# Shaping a minibinder against a glycerol uptake antiterminator

Our target is the glycerol uptake operon antiterminator regulatory protein from Jeotgalibacillus. Its site is built largely from strands and loops, with hydrophobic and charged side chains close together.

Target sequence: MELEDQKILPAVHSMKDFDKMLKHSYEYGVFLDMHVGMIKSVFDYARSKDKKMFLHMDLIQGLSNDEYAAEYVCQSIKPYGIISTRRNVIKRARELNIKAIQRTFVIDSSAYRRSVEQIRQSDPDFIELLPGVVPKMITRMKEETGKQIIAGGLIDRPEEVEEALNAGASAITTSSKKLWEHFGK

Starting minibinder, 69 residues: NEEELKEILKKLLGKLEKFYEKFKKEFTEKQKRLYEKLKDFAKSNGKKTFNYEDLSDEEKDFFQIILDW

Predicted starting complex, target first:
Amino acid sequence: MELEDQKILPAVHSMKDFDKMLKHSYEYGVFLDMHVGMIKSVFDYARSKDKKMFLHMDLIQGLSNDEYAAEYVCQSIKPYGIISTRRNVIKRARELNIKAIQRTFVIDSSAYRRSVEQIRQSDPDFIELLPGVVPKMITRMKEETGKQIIAGGLIDRPEEVEEALNAGASAITTSSKKLWEHFGK
Amino acid sequence: NEEELKEILKKLLGKLEKFYEKFKKEFTEKQKRLYEKLKDFAKSNGKKTFNYEDLSDEEKDFFQIILDW
């Protein structure tokens, strides 16, 4: 996967923000905060701009966060990939040959253990690790799971992006337009 | 480790306070409870635990909205 060619994976909350993403050379991004009625037109538009977009499944208004929603999205919308905290959504996307990012929150050592157990069961293509401001946790998760890590959450400054990358993250998710511009091509 | 956790909690608390100040009048009752739970966790300096998987679906969504904001 060519995600490693991008330091930033833009997290896009609106079509206005997607147009801002288009001002840079980012090939991959994430759509968030969608409602069920707009998803198809949003992805058709993104494809017309040659963008490989992930859909964040957990926050779609009007669509349940389950494996049936994953099946609908994977078969009818055909995104480049999906992101979810839900193990069964990740498994279903994998079964349908859609790229899957397992989002996980690792705030303490107990959360870390549970995340590793979930990842072994869901077998995602990537792990999105939140918060993204603990380099040692990025390194540890990568080593223990053998998965590529995308770091996200609470990252505000370019130095924090570089720290996460140096710790072994393949990319950083952020909605920060300043970070999109700083690392943009 | 304890110092890294304190830094995470400091960043989280700052974001929670900014989010609360901007959106407090729009909170549902479940969102108010989650906000208070997260605030207490962030102020605990590691003396409390937080388990995302124990949250209700509405609380999980709200937590993700805050972190993505």
């Amino acid at each position: 996967m060519e995600l490693e060619d991008q330091k930033i994976l833009p997290a896009v909350h609106s079509m206005k923000d997607f147009d801002k993403m288009l001002k840079h050379s980012y090939e991959y991004g994430v759509f968030l905060d969608m409602h069920v009625g707009m998803i198809k037109s949003v992805f058709d538009y993104a494809r017309s701009k040659d963008k490989k977009m992930f859909l964040h499944m957990d926050l779609i208004q009007g669509l349940s966060n389950d494996e049936y929603a994953a099946e609908y999205v994977c078969q009818s919308i055909k995104p480049y990939g999906i992101i979810s905290t839900r193990r069964n959504v990740i498994k279903r996307a994998r079964e349908l040959n859609i790229k899957a990012i397992q989002r996980t929150f690792v705030i303490d050592s107990s959360a870390y253990r549970r995340s590793v157990e979930q990842i072994r069961q869901s077998d995602p293509d990537f792990i999105e690790l939140l918060p993204g401001v603990v380099p040692k946790m990025i390194t540890r998760m990568k080593e223990e799971t053998g998965k590529q890590i995308i770091a996200g959450g609470l990252i505000d400054r370019p130095e924090e992006v570089e720290e996460a990358l140096n710790a072994g993250a393949s990319a950083i998710t952020t909605s920060s337009k300043k970070l999109w511009e700083h690392f943009g091509k | 480790n304890e110092e890294e956790l304190k830094e995470i909690l400091k960043k989280l608390l700052g974001k929670l306070e900014k989010f609360y100040e901007k959106f407090k009048k729009e909170f549902t009752e479940k969102q108010k409870r989650l906000y208070e739970k997260l605030k207490d966790f962030a102020k605990s300096n590691g003396k409390k635990t937080f388990n995302y998987e124990d949250l209700s679906d509405e609380e999980k969504d709200f937590f993700q909205i805050i972190l993505d904001w």

All the structures and outcomes here are computed predictions, and none comes from an experiment.

Initially, the binder's first helix lies against target Pro131, Val133 and Val134, its second helix and following loop meet target Ile107, and its third helix covers target Leu59 and Phe105. Each step mutates the best design so far, which we call the template.

## 1. E4R/Q64N

We begin with E4R/Q64N, which is expected to reduce affinity. Binder position 4, in the first helix, only grazes the target either way. In the third helix, Gln64 hydrogen-bonds to target His56, Asp58 and Arg103, whereas the shorter asparagine merely rests against Arg103. That loss is a plausible cause, though the mutations are not separated. The template stands.

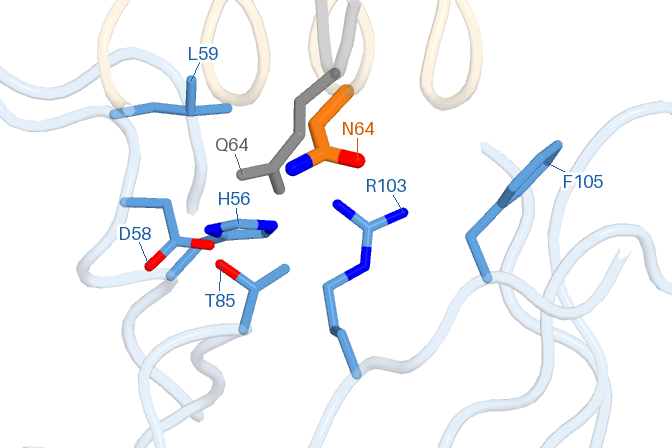
Q64N near target His56, Asp58 and Arg103, with the old side chain gray, the new one orange and target residues blue. In every panel, a dashed line is a polar contact in that particular model; the text counts only contacts that most of the models share.

## 2. Q64D

With Q64D, the design is predicted to bind more weakly. The aspartate cannot be placed reliably, so we can only infer that a short acid, unable to donate glutamine's hydrogen bonds, sits poorly near target Asp58. We keep Gln64.

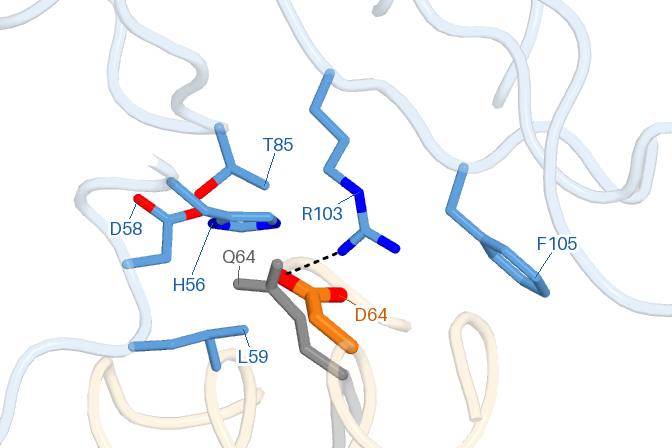
Q64D near target His56, Asp58 and Arg103.

## 3. L5F

L5F is expected to enhance affinity. In the first helix, leucine hardly reaches target Ile107, while phenylalanine lies against Ile107, Asp108 and Ser109. The larger ring probably covers surface that leucine leaves open. This becomes the template.

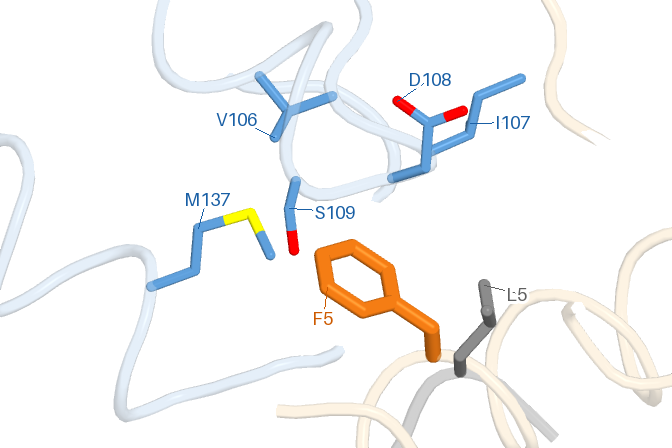
L5F beside target Ile107, Asp108 and Ser109.

## 4. E53D/D61T

The pair E53D/D61T is predicted to be neutral. Binder loop position 53 loses a faint contact with target Gln118, and third-helix position 61 still meets target Leu59. Elsewhere, binder Leu67 gains packing while Asn51 loses its hydrogen bond to target Arg114, perhaps an even trade. Neither mutation is kept.

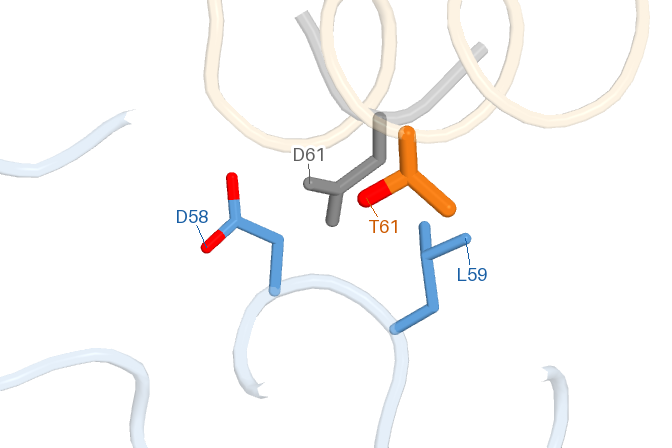
D61T beside target Asp58 and Leu59.

## 5. Y52H/D61T

Y52H/D61T is predicted to be strongly deleterious. In the binder's loop, Tyr52 touches target Thr85 and Phe105, but histidine retains only Phe105. Binder Thr61 still meets target Leu59, while Gln64 loses its bond to target His56. Since D61T was tolerated in the previous pair, suspicion falls on the smaller, more polar histidine. We discard both.

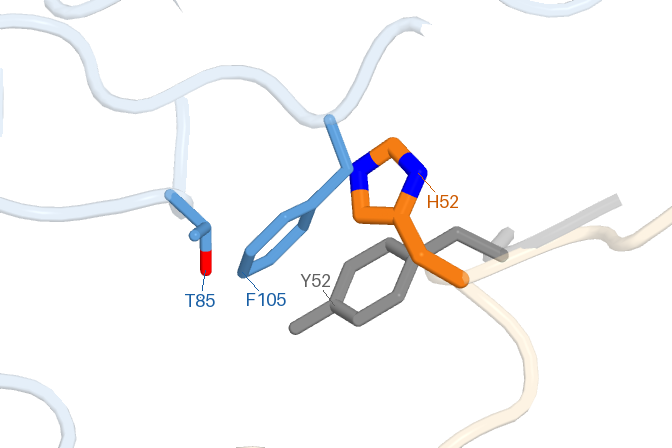
Y52H with target Thr85 and Phe105.

## 6. E7Y

The E7Y variant is predicted to bind more tightly. Glu7, in the first helix, has no stable partner, whereas tyrosine leans on target Val133 and hydrogen-bonds to target Glu160. A ring tipped with a hydroxyl seems well suited to this boundary between hydrophobic and acidic surface. We carry it forward.

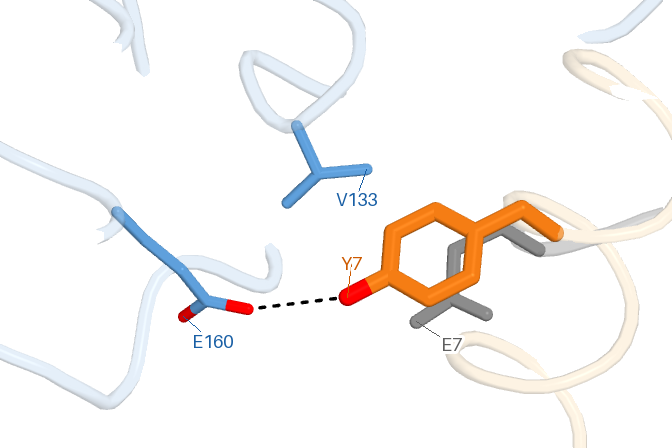
E7Y with target Val133 and Glu160.

## 7. D57E

D57E is expected to leave affinity about the same. The longer acid gives this previously unengaged third-helix position a salt bridge to target Arg86, but binder Phe50 loses a backbone hydrogen bond to target Asp108. The effects may cancel, and the template stays.

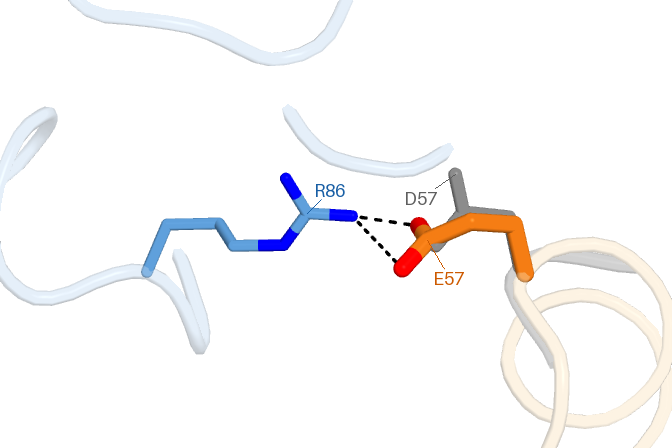
D57E with target Arg86.

## 8. D61V

For D61V, the prediction is neutral. Valine contacts target Leu59, as aspartate does. A hydrophobic partner should suit leucine, but binder Ile65 loses its own contact there, possibly offsetting any gain. We retain Asp61.

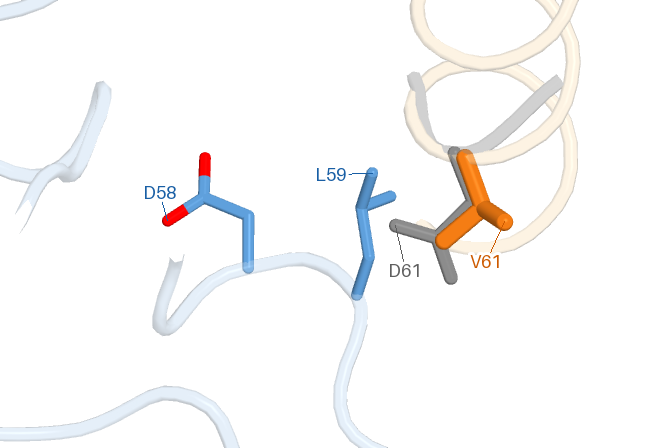
D61V beside target Asp58 and Leu59.

## 9. Q64K

Q64K is expected to reduce affinity sharply. Lysine forms a salt bridge with target Asp58 and a hydrogen bond to target Thr85, but gives up glutamine's bonds to His56 and Arg103. An amide both donates and accepts hydrogen bonds, which likely suits this mixed cluster better than a positive charge. The template is unchanged.

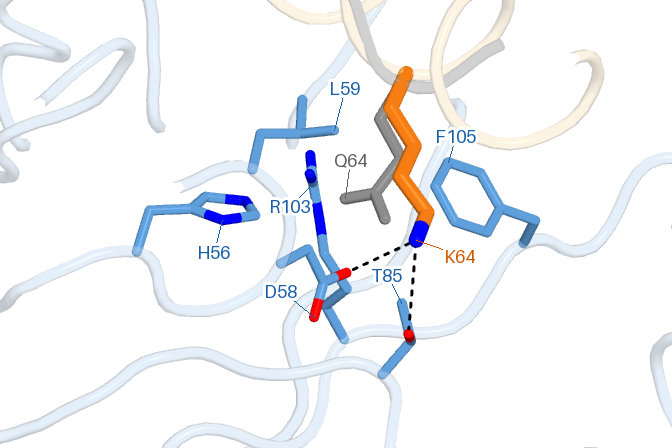
Q64K among target His56, Asp58, Thr85 and Arg103.

## 10. I8A/L67F

Together, I8A/L67F are predicted to be beneficial. In the first helix, alanine largely gives up isoleucine's packing against target Ile107, Pro131 and Val134. In the third, phenylalanine keeps leucine's contacts with target Phe105, Leu130 and Leu154 and adds Pro131. One side chain may be taking space the other vacates, though we cannot credit either alone. Both enter the template.

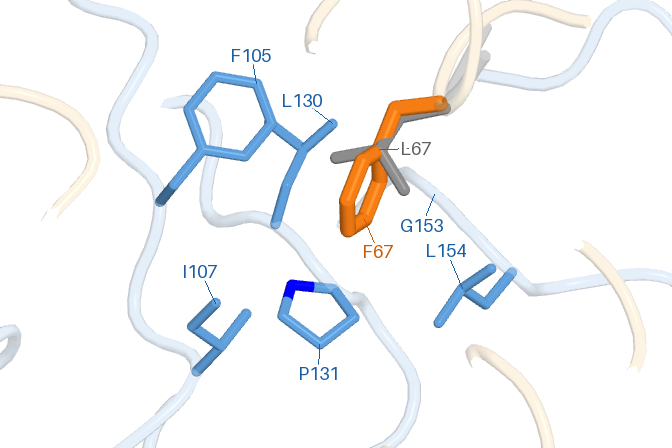
L67F among target Phe105, Leu130, Pro131 and Leu154.

## 11. E53D

On its own, E53D makes little difference to predicted affinity. Where glutamate only brushes the surface, aspartate forms a salt bridge with target Arg114 and a hydrogen bond to target Gln118. Binder Tyr52, however, loses its bond to target Thr85, which may balance this. We keep Glu53.

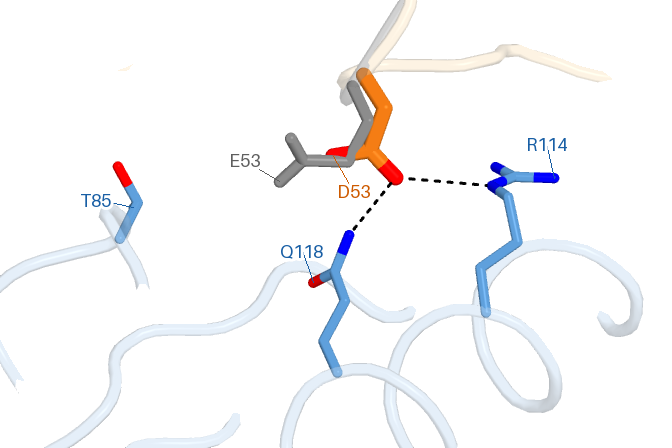
E53D with target Thr85, Arg114 and Gln118.

## 12. Y52F

Y52F is predicted to be neutral. Removing the hydroxyl removes the hydrogen bond to target Thr85, yet the ring still sits against Thr85 and Phe105. This suggests that the ring matters more than the hydroxyl. Tyr52 remains in the template.

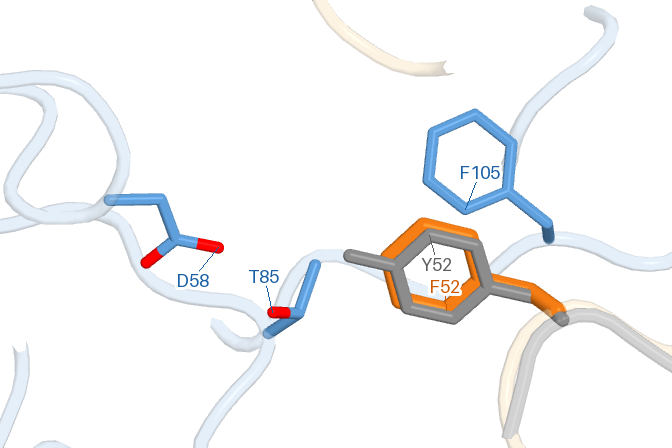
Y52F with target Asp58, Thr85 and Phe105.

## 13. A8F

With A8F, the design is predicted to bind about as tightly as before. Unlike alanine, the ring packs against target Ile107, Pro131, Val133, Val134 and Leu154. But binder Phe5 loses target Val106, Ile107 and Asp108, so the two rings may compete for one patch. Ala8 stays.

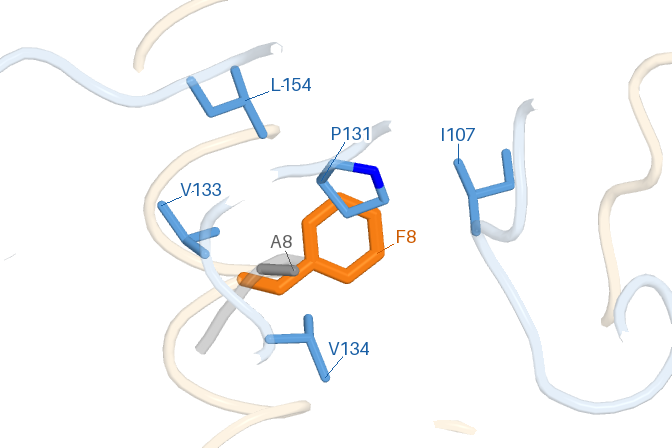
A8F among target Ile107, Pro131, Val133, Val134 and Leu154.

## 14. D57E

On the current template, D57E is again predicted to be neutral. A glancing contact with target Arg86 becomes a salt bridge, while binder Tyr52 loses its bond to target Thr85. The bridge may barely repay the cost of displacing water. We leave it out.

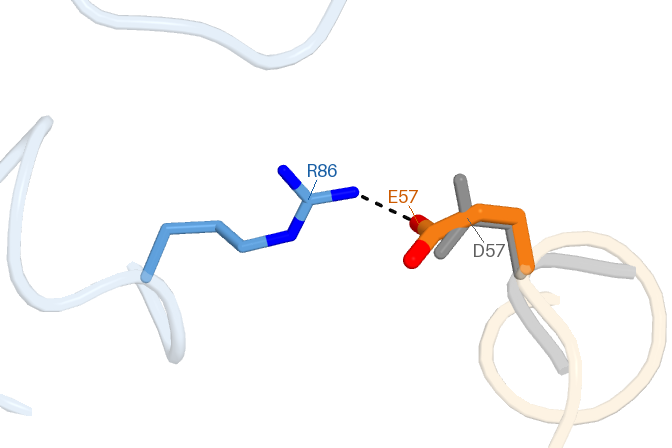
D57E beside target Arg86.

## 15. Q64R

Q64R is predicted to be deleterious. Arginine pairs with target Asp58 and still touches Phe105, but glutamine's hydrogen-bond network disappears, and binder Tyr52 loses contact with target Thr85. As with lysine, a salt bridge appears to be a poor substitute. We keep glutamine.

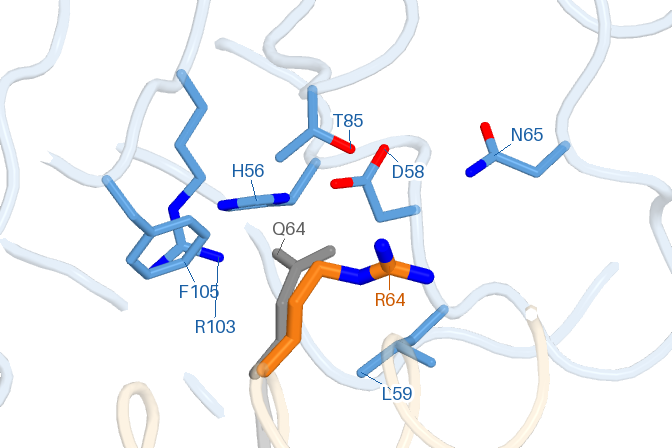
Q64R among target His56, Asp58, Arg103 and Phe105.

## 16. Y52F/I65K

No appreciable change in affinity is expected from Y52F/I65K. Binder Phe52 keeps the packing against target Thr85 and Phe105 without the hydrogen bond. Third-helix position 65 only skims target Leu59 with either side chain, which may explain why a charge is tolerated. Neither mutation is adopted.

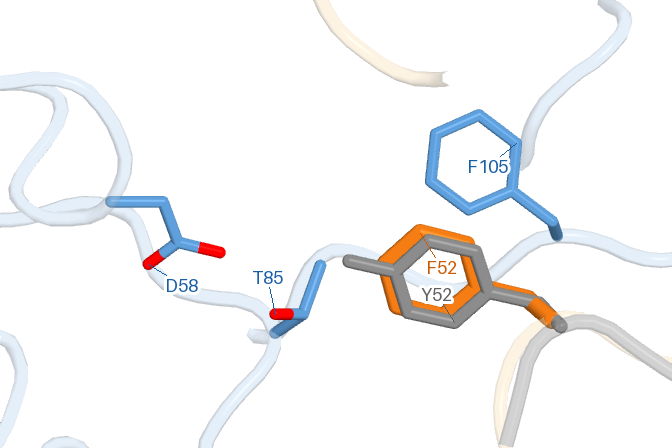
Y52F beside target Asp58, Thr85 and Phe105.

## 17. K32R/E53D

K32R/E53D is predicted to be neutral. Binder position 32, in the second helix, has no lasting target contact before or after. Asp53 again engages target Arg114 and Gln118, while binder Tyr52 loses its bond to target Thr85, apparently the same trade as before. The template holds.

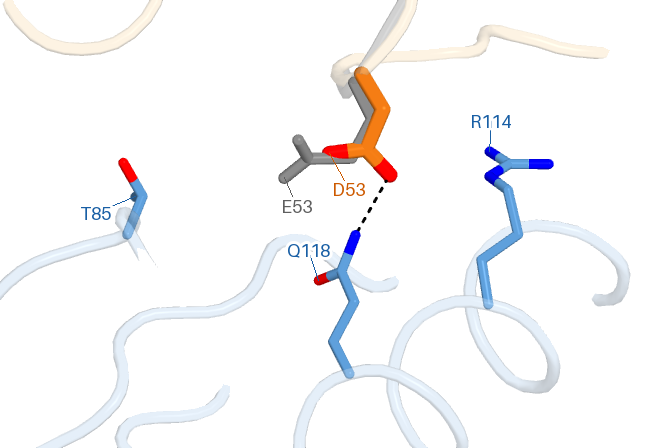
E53D beside target Thr85, Arg114 and Gln118.

## What this target wants

The best design carries L5F/E7Y/I8A/L67F. It is predicted to bind far more tightly than the starting design, and its interface is modelled with confidence.

Final sequence: NEEEFKYALKKLLGKLEKFYEKFKKEFTEKQKRLYEKLKDFAKSNGKKTFNYEDLSDEEKDFFQIIFDW

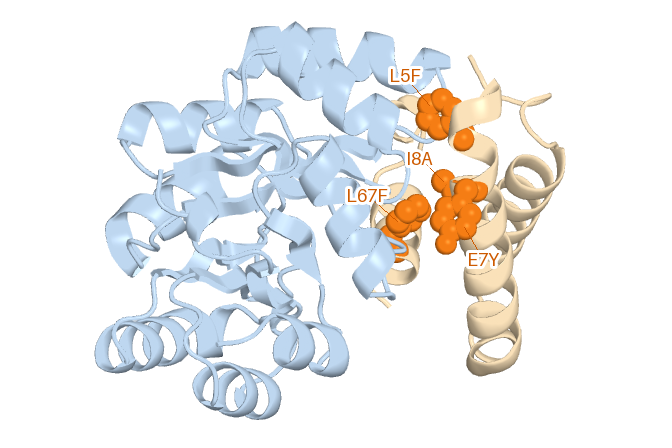
The final complex, with the target pale blue, the binder pale orange and side chains that differ from the start as orange spheres.

The predictions favor aromatic rings on the target's hydrophobic surface. Binder Phe5 spans target Val106 through Ser109, Val134 and Met137, while Tyr7 links target Val133 and Glu160. Binder Phe67, introduced alongside a small Ala8, covers target Phe105, Leu130, Pro131 and Leu154. At binder position 52, either tyrosine or phenylalanine serves.

Among polar contacts, they favor glutamine at binder position 64, facing target His56, Asp58 and Arg103. Salt bridges from binder Lys11 to target Asp156 and Glu160, and from binder Asp68 to target Arg103, appear in both the starting and final designs, though no step tests them.

The predictions argue against shortening or charging binder Gln64 and, less certainly, against histidine at position 52. Extra salt bridges from positions 53 and 57, or another ring at position 8, bring no expected gain, so a new contact is best judged together with whatever its neighbors give up.